# Minibinder variants against a Streptomycetaceae NUDIX domain-containing protein

Target sequence: MSKPWMPREEFVKTLPRALHGCGVLLFDPVGRLLLLHDSYSESRAAQGWPQRWWAPGGLLDAGEAPVDGARRELLEETGLRMDGPLVPIGVDFLPPAEGWPPVTTYFFCGGALTWQQVESITLSEEHDDHQFRQLSEWEDPLSSTMHGRLTALVAAHATGRQVILHCGRPM

Starting binder, 75 residues: MKSKEEVIQELVIKVESKVMGIPKEELREAFNKMNPEEKKKVNIAFIDAAIKDPEFKKYRKKFFKELDELDAAFQ

Here is the predicted structure of the unmutated complex.
């Protein structure tokens, strides 16, 4: 038995696994933050999944760069084409929980939409509502972890910085 | 010189009058009794209604295009 050497394919199987996601913060022209409402929220609430509101985003496809995933998910979920810059604003690490592997989510800011873009939002079947609210008005519908995440990301964007978060909190 | 909020308010009055059948001057009088913060809240509430309420459907695209043109004019 020749340890520690092994073929690359076998070695790769021994490495830790994680999921990668992306999210996009977008604002209306008066500075209110866009979140989308999960159309399966009643079923998930019965199964113990209380989180119903999410920034546009999702899991990355294999080999997909986070910014490309952000543009793809945004288009699929809202119909919005982001031709302008998506500014990286942070990363949130969630440790493994409840059958999920760890998830690293890359967040971008797309800035302020025009009112025509706001009017044009067309949701996919995965979401049944969307709303623009002041960040403070999102506190009640969100868990403290999710609201804390958004608060840190908005603050990072406002100061031209990026943050690394653990469960929505700055490290 | 009129503020951006005052110009937006006239657009809101124009559309609200068409949708609700209320004379513009009556709406203008109601708005004139409000302080600037109350006016902003009412204009935002109107915008939110215009996005979702079916009664605004035939005015919606023109309203939001004009709203963007006003935003651009005050850059």
């Amino acid at each position: 038995m020749s340890k520690p050497w092994m073929p690359r394919e076998e070695f790769v199987k021994t490495l830790p696994r994680a999921l990668h996601g992306c999210g996009v913060l977008l604002f209306d022209p008066v500075g209110r933050l866009l979140l989308l409402h999960d159309s399966y929220s009643e079923s998930r609430a019965a199964q113990g999944w209380p989180q119903r509101w999410w920034a546009p985003g999702g899991l990355l496809d294999a080999g997909e760069a986070p910014v490309d995933g952000a543009r793809r998910e945004l288009l699929e979920e809202t119909g919005l084409r982001m031709d302008g810059p998506l500014v990286p604003i942070g990363v949130d690490f969630l440790p493994p929980a409840e059958g999920w592997p760890p998830v690293t989510t890359y967040f971008f800011c797309g800035g302020a939409l025009t009112w025509q873009q706001v009017e044009s939002i067309t949701l996919s079947e995965e979401h049944d509502d969307h709303q623009f609210r002041q960040l403070s008005e999102w506190e009640d519908p969100l868990s403290s972890t999710m609201h804390g995440r958004l608060t840190a990301l908005v603050a990072a964007h406002a100061t031209g910085r990026q943050v690394i978060l653990h469960c929505g909190r700055p490290m | 010189m009129k503020s951006k909020e005052e110009v937006i308010q006239e657009l809101v009055i124009k559309v609200e009058s068409k949708v609700m059948g209320i004379p513009k001057e009556e709406l203008r009088e109601a708005f004139n009794k409000m302080n600037p913060e109350e006016k902003k809240k009412v204009n935002i509430a109107f915008i939110d209604a215009a996005i979702k309420d079916p009664e605004f459907k035939k005015y919606r695209k023109k309203f939001f295009k004009e709203l963007d043109e006003l935003d651009a004019a005050f850059q």

The site on this NUDIX protein comprised a helix carrying Trp115, Gln116, Val118 and Glu119, together with nearby loop and strand residues, including Arg32, Thr114 and Asp129. The binder met it with helices 3 and 4. All structures and outcomes described here were computed, and none was measured. Each mutant was built on and compared with the baseline, meaning the best design up to that point.

## Helix 4 and the surroundings of Trp115

The first mutant was Lys33→Glu + Asp71→Thr. Binder Lys33, in helix 2, had no consistent contact with the target, while Asp71, in helix 4, hydrogen-bonded to target Trp115. Predicted binding was much weaker, and the pair was dropped. No reliable pose emerged. Threonine may have been unable to keep the hydrogen bond, although the charge reversal at position 33 could also have contributed.

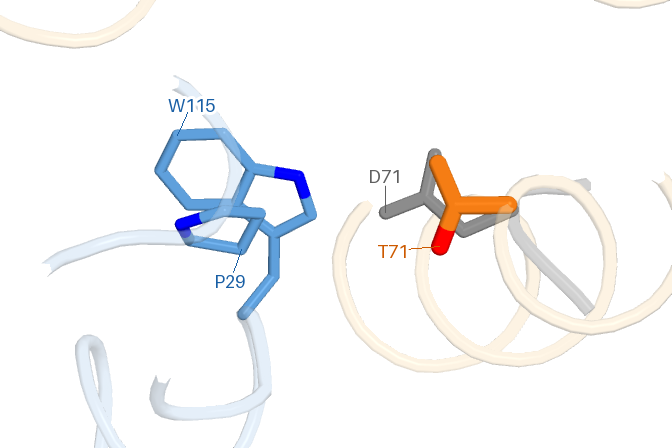
Asp71→Thr overlaid on the baseline pose near target Pro29 and Trp115, with the old side chain gray, the new one orange and target residues blue. In every panel, a dashed line is a polar contact in that particular model; the text follows the consensus of the predictions, so the two can differ.

Lys52→Thr + Lys65→Tyr replaced two binder lysines: the first formed a salt bridge with target Asp129, and the second lay against target Gln116. The combination was expected to hurt badly, and the binder could not be placed with confidence. Losing two flexible, positive side chains was a plausible cause, but their effects could not be separated.

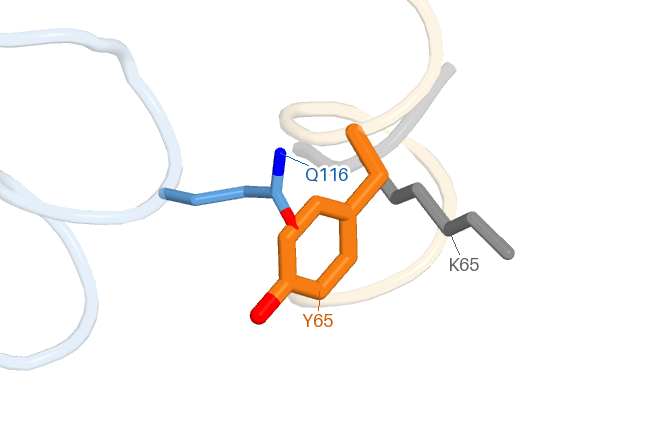
Lys65→Tyr beside target Gln116, overlaid on the baseline pose.

In Leu67→Ile + Asp68→Glu, both original residues rested on target Trp115. Binder Asp68 also touched target Thr114 and Gln116, hydrogen-bonding to the backbone of Trp115 and Gln116 and to the Gln116 side chain. Predicted binding fell sharply, leaving no dependable pose. Backbone hydrogen bonds demand precise geometry, so glutamate's extra methylene may have misplaced the carboxylate. Isoleucine's branching could also have disturbed the packing.

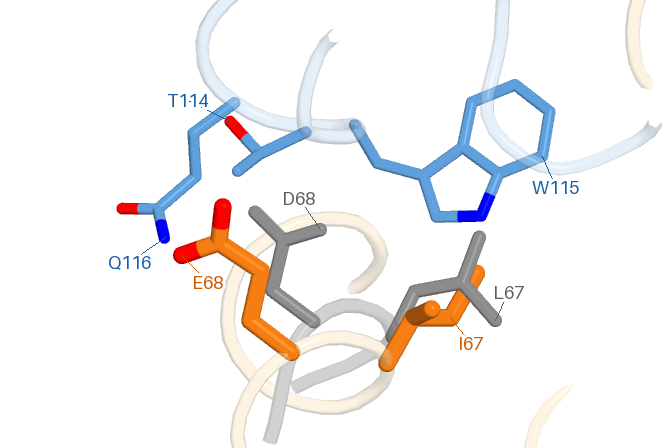
Leu67→Ile + Asp68→Glu on the baseline pose, with target Thr114, Trp115 and Gln116.

Arg60→Met changed a single helix 4 residue that leaned on target Glu119. Modelled binding was far weaker, and the starting design remained the baseline. The mutant's position on the target was uncertain. Since methionine is also long and flexible, the missing feature was probably arginine's positive, polar tip beside the acidic glutamate.

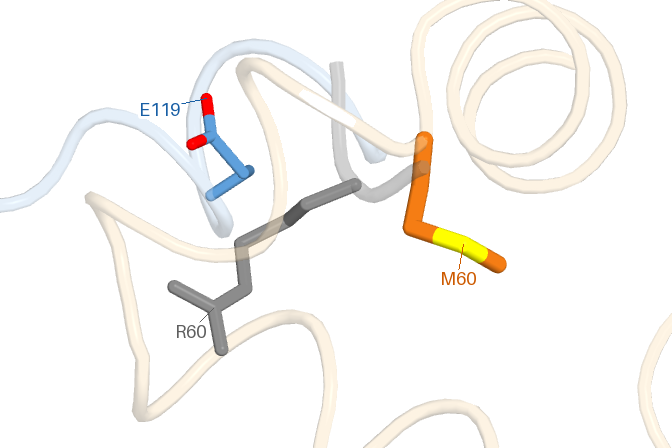
Arg60→Met next to target Glu119, superimposed on the baseline pose.

## The Val118 contact and positions outside the interface

Ile51→Leu altered the helix 3 residue that sat against target Val118. Predicted binding was stronger, and this mutant became the baseline. Leu51 reached both Val118 and Glu119. Elsewhere, binder Lys61 gained a salt bridge to target Glu119, while Lys52 lost its bridge to target Asp129. Moving the branch point one carbon outward probably let a side chain of the same size fit the target helix better.

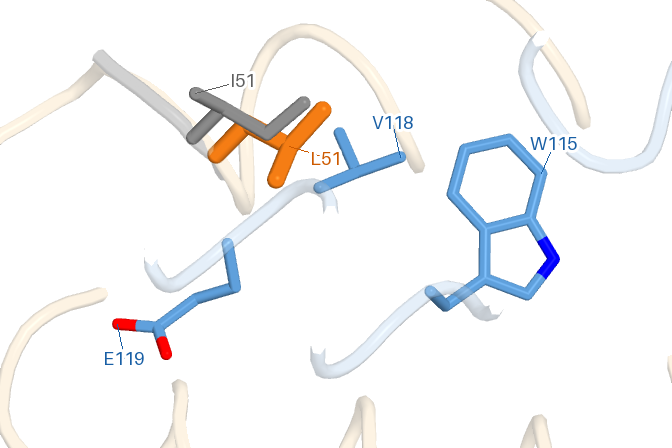
Ile51→Leu with target Trp115, Val118 and Glu119.

Ala30→Lys + Leu70→Ile involved residues in binder helices 2 and 4, neither in regular contact with the target. The pair was expected to help and was carried forward. The new side chains made no lasting contact either, so the interface offered no explanation for the gain.

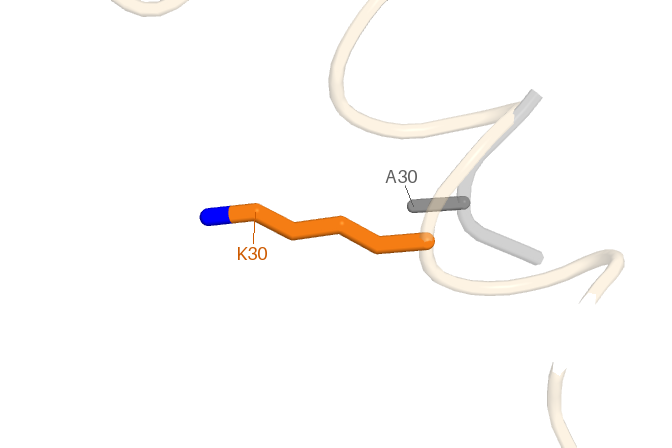
Ala30→Lys, with no target residue near enough to show.

Next came Ala50→Met + Leu51→Val. Binder Ala50 had no steady partner on the target, whereas Leu51 touched Val118 and Glu119. Predicted binding was weaker, so the baseline stood. Met50 made no stable contact, and Val51 only grazed target Val118 and His130. Valine was likely too short to fill the space leucine had occupied, though an effect of the methionine could not be excluded.

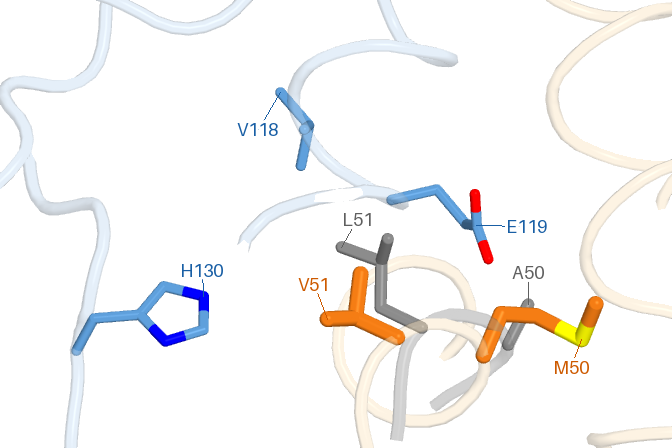
Ala50→Met + Leu51→Val near target Val118, Glu119 and His130.

## Polar contacts at Arg32 and the target helix, and their periphery

Ile44→Tyr + Asp68→Gly changed a helix 3 residue that brushed target Arg32, along with the aspartate bonded to target Trp115 and Gln116. Computed binding was much weaker. Tyr44 settled against target Val30 and Arg32, but Gly68 scarcely reached Trp115 and Gln116. Binder Lys52 picked up target His130, and Lys65 lost target Gln116. The missing hydrogen bonds, and glycine's tendency to loosen a helix, probably outweighed any added packing.

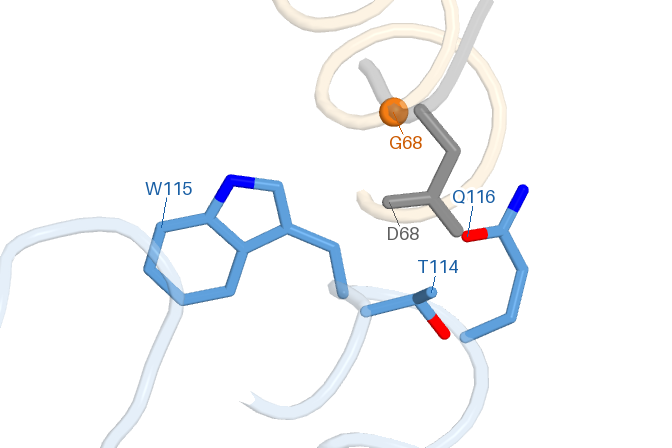
Asp68→Gly facing target Thr114, Trp115 and Gln116.

Glu5→Asp + Glu69→Lys replaced glutamates in binder helices 1 and 4 that made no persistent target contact. The substitutions were expected to hurt severely, and no trustworthy pose was obtained. Direct contacts did not account for this result.

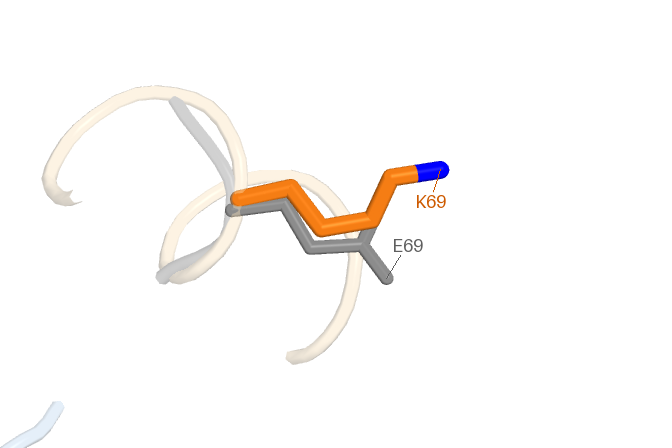
Glu69→Lys on the baseline pose, with no target residue within drawing range.

In Asp48→Ser + Asp71→Glu, binder Asp48 had formed a salt bridge with target Arg32, while Asp71 only skimmed target Pro29 and Trp115 in this baseline. Predicted binding dropped steeply. Ser48 hydrogen-bonded to Arg32, and Glu71 kept the same faint contacts. The clearer change was at position 48, suggesting that a neutral hydroxyl was a poor replacement for a charge pair, although neither substitution was tried alone.

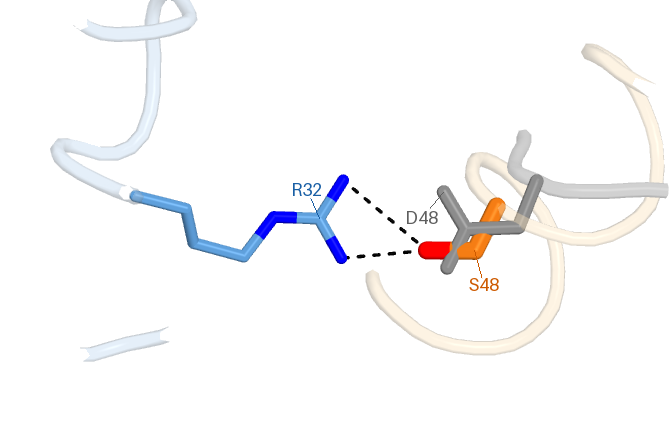
Asp48→Ser opposite target Arg32.

Asp48→Trp + Leu67→Val altered the same partner of target Arg32 and the leucine lying on target Trp115. Modelled binding was far weaker, with no well-defined placement of the binder. A bulky, neutral indole could not supply the salt bridge, and the shorter valine may have fallen short of Trp115. Either could have caused the decline.

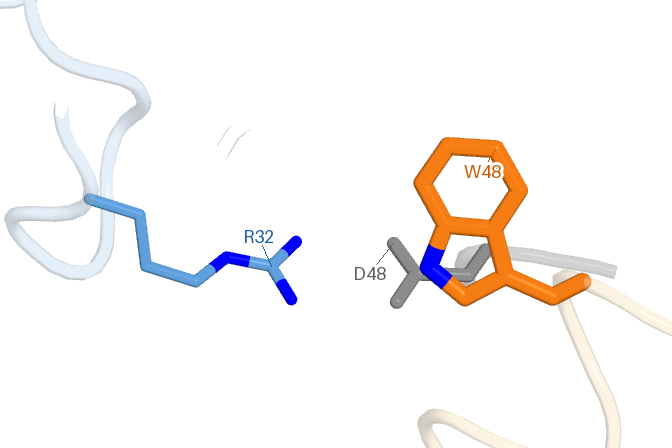
Asp48→Trp by target Arg32, overlaid on the baseline pose.

Leu51→Ser + Asp53→Asn paired the binder's contact to target Val118 and Glu119 with a loop residue that had no regular partner. This mutant was expected to bind much more weakly, and its pose was unresolved. Small, polar serine would offer little to the hydrophobic Val118, a reading consistent with the valine result. The loop's lost charge might also have mattered.

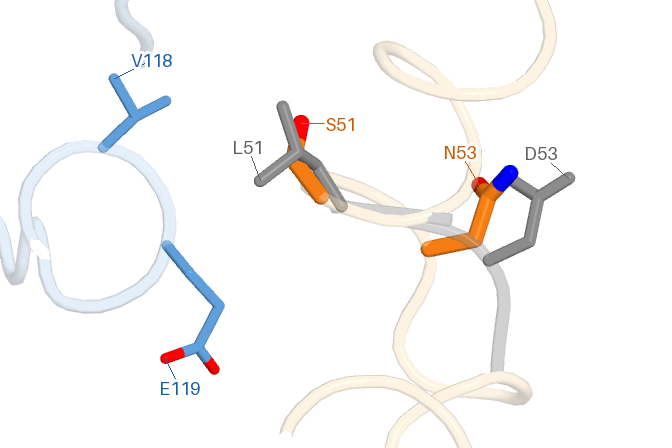
Leu51→Ser + Asp53→Asn on the baseline pose, with target Val118 and Glu119.

Lys61→Arg + Asp68→Met replaced a lysine then in marginal contact with target Glu119 and the aspartate that engaged target Thr114, Trp115 and Gln116. Predicted binding was far weaker, and the binder moved to a different pose. Arg61 formed salt bridges with target Glu73, Glu76, Glu77 and Glu126, close to the like charge of Arg72, while Met68 lay against target Trp54, Leu94 and Arg149. Methionine could not reproduce aspartate's hydrogen bonds, which may have released the binder from its original site.

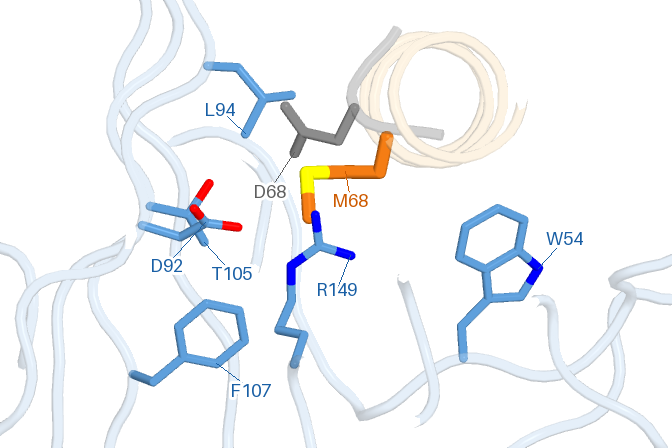
Asp68→Met near target Trp54, Leu94 and Arg149, with the baseline binder superimposed on the new pose.

## Along the contact faces of helices 3 and 4

Ile44→Tyr + Leu51→Phe put two aromatic rings on helix 3, where Ile44 had lightly touched target Arg32 and Leu51 had met target Val118 and Glu119. The pair was expected to hurt greatly. Tyr44 rested on target Val30, and Phe51 added target His130 to leucine's contacts. The contacts alone did not explain the loss, but one or both rings may have been too bulky for the helix to seat well.

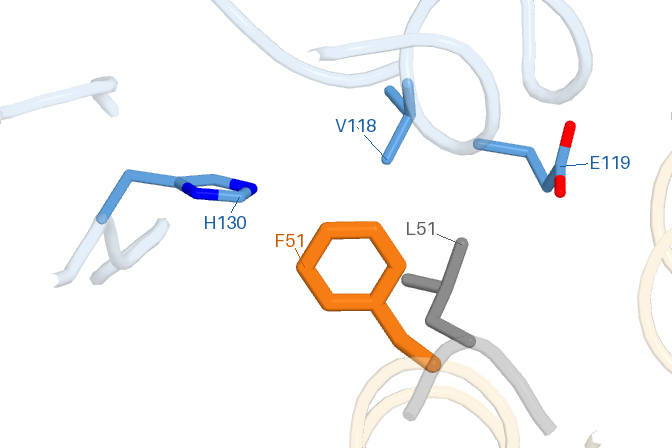
Leu51→Phe among target Val118, Glu119 and His130.

Val19→Ala + Ile44→Leu changed a helix 1 residue without steady target contact and the same isoleucine at the edge of target Arg32. Predicted binding was stronger, and both substitutions entered the baseline. Ala19 remained outside the interface, while Leu44 nestled against target Val30 and Arg32. That packing was a plausible source of the gain, though it was not isolated. Tyrosine had reached the same residues in a much poorer mutant, but one that also lacked Asp68.

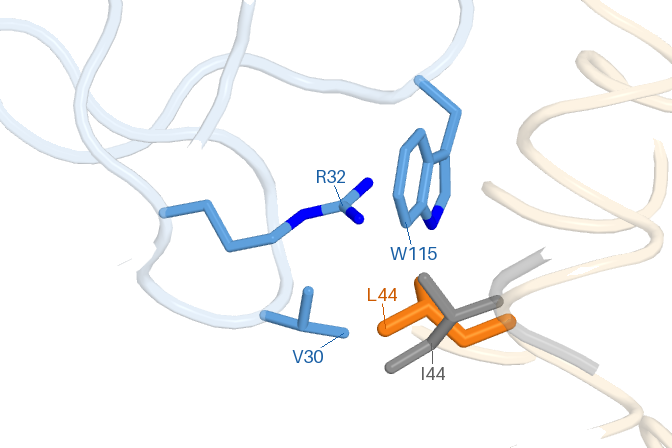
Ile44→Leu with target Val30, Arg32 and Trp115.

Asp48→Leu + Asp68→Ala exchanged two binder carboxylates for nonpolar groups. One had paired with target Arg32, and the other had hydrogen-bonded to target Trp115 and Gln116. Computed binding was much weaker, and no convincing pose was found. Neither new side chain could form those polar interactions, a likely reason that agreed with the other mutants at these positions.

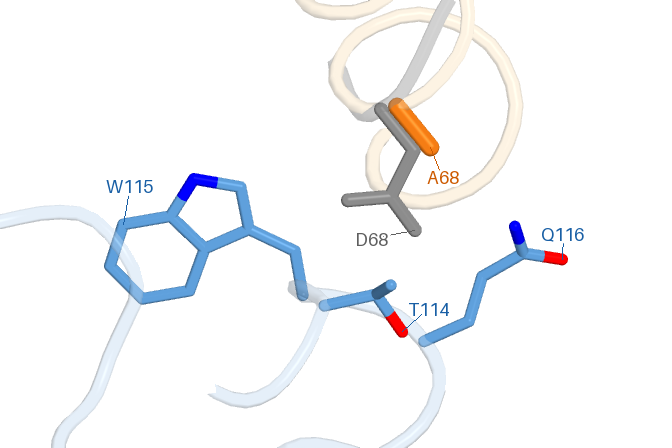
Asp68→Ala on the baseline pose, beside target Thr114, Trp115 and Gln116.

Leu67→Pro + Asp71→Leu affected two binder neighbours of target Trp115: Leu67 pressed against it, and Asp71 hydrogen-bonded to it in this baseline. The substitutions were expected to hurt heavily and were not kept. The complex could not be modelled reliably. Proline, which lacks a backbone amide hydrogen, probably distorted helix 4, and leucine's side chain at position 71 could not accept a hydrogen bond.

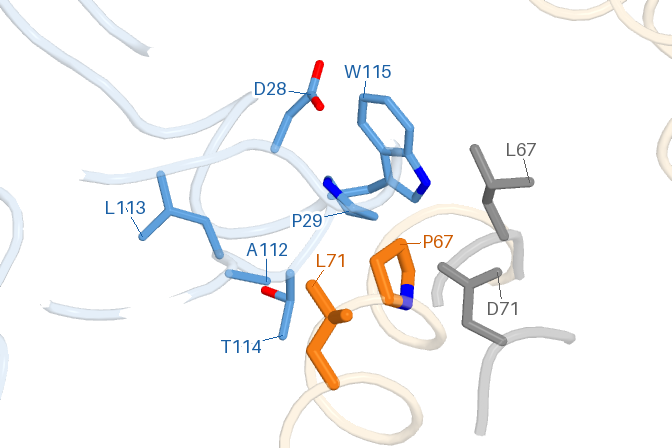
Leu67→Pro + Asp71→Leu overlaid on the baseline pose, near target residues including Pro29, Thr114 and Trp115.

## The interface as a whole

The best design carried Val19→Ala + Ala30→Lys + Ile44→Leu + Ile51→Leu + Leu70→Ile. Its predicted binding was far stronger than that of the starting design, and its interface was modelled with confidence.

Best binder sequence: MKSKEEVIQELVIKVESKAMGIPKEELREKFNKMNPEEKKKVNLAFIDAALKDPEFKKYRKKFFKELDEIDAAFQ

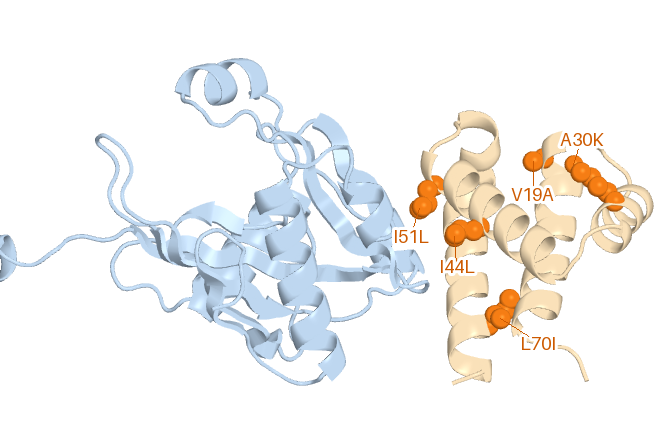
The final complex, with the target pale blue, the binder pale orange and side chains that differ from the start shown as orange spheres.

The predictions favored a binder that surrounded target Trp115 with hydrophobic side chains, here Ile47, Phe64 and Leu67, and offered it a hydrogen bond from Asp71. They also favored an aspartate at binder position 68, against the backbone of target Trp115 and Gln116, and another at 48, paired with target Arg32. Every mutant altering position 48, 67, 68 or 71 fared much worse, even with conservative replacements, although each carried two substitutions.

On helix 3, the preferred side chains were medium-sized and aliphatic: leucine at 51 against target Val118 and Glu119 and, less certainly, leucine at 44 against target Val30 and Arg32. Basic residues complemented the target's acids, with binder Arg60 and Lys61 at Glu119, and Lys52 again bridging to Asp129 in the best design. Of these, Arg60 had the most direct support.

The predictions argued against removing those charges, changing the length of the aspartates, placing small or aromatic residues at position 51, or putting glycine or proline into helix 4. Substitutions outside the interface moved predicted binding in both directions, so those positions could not be assumed neutral.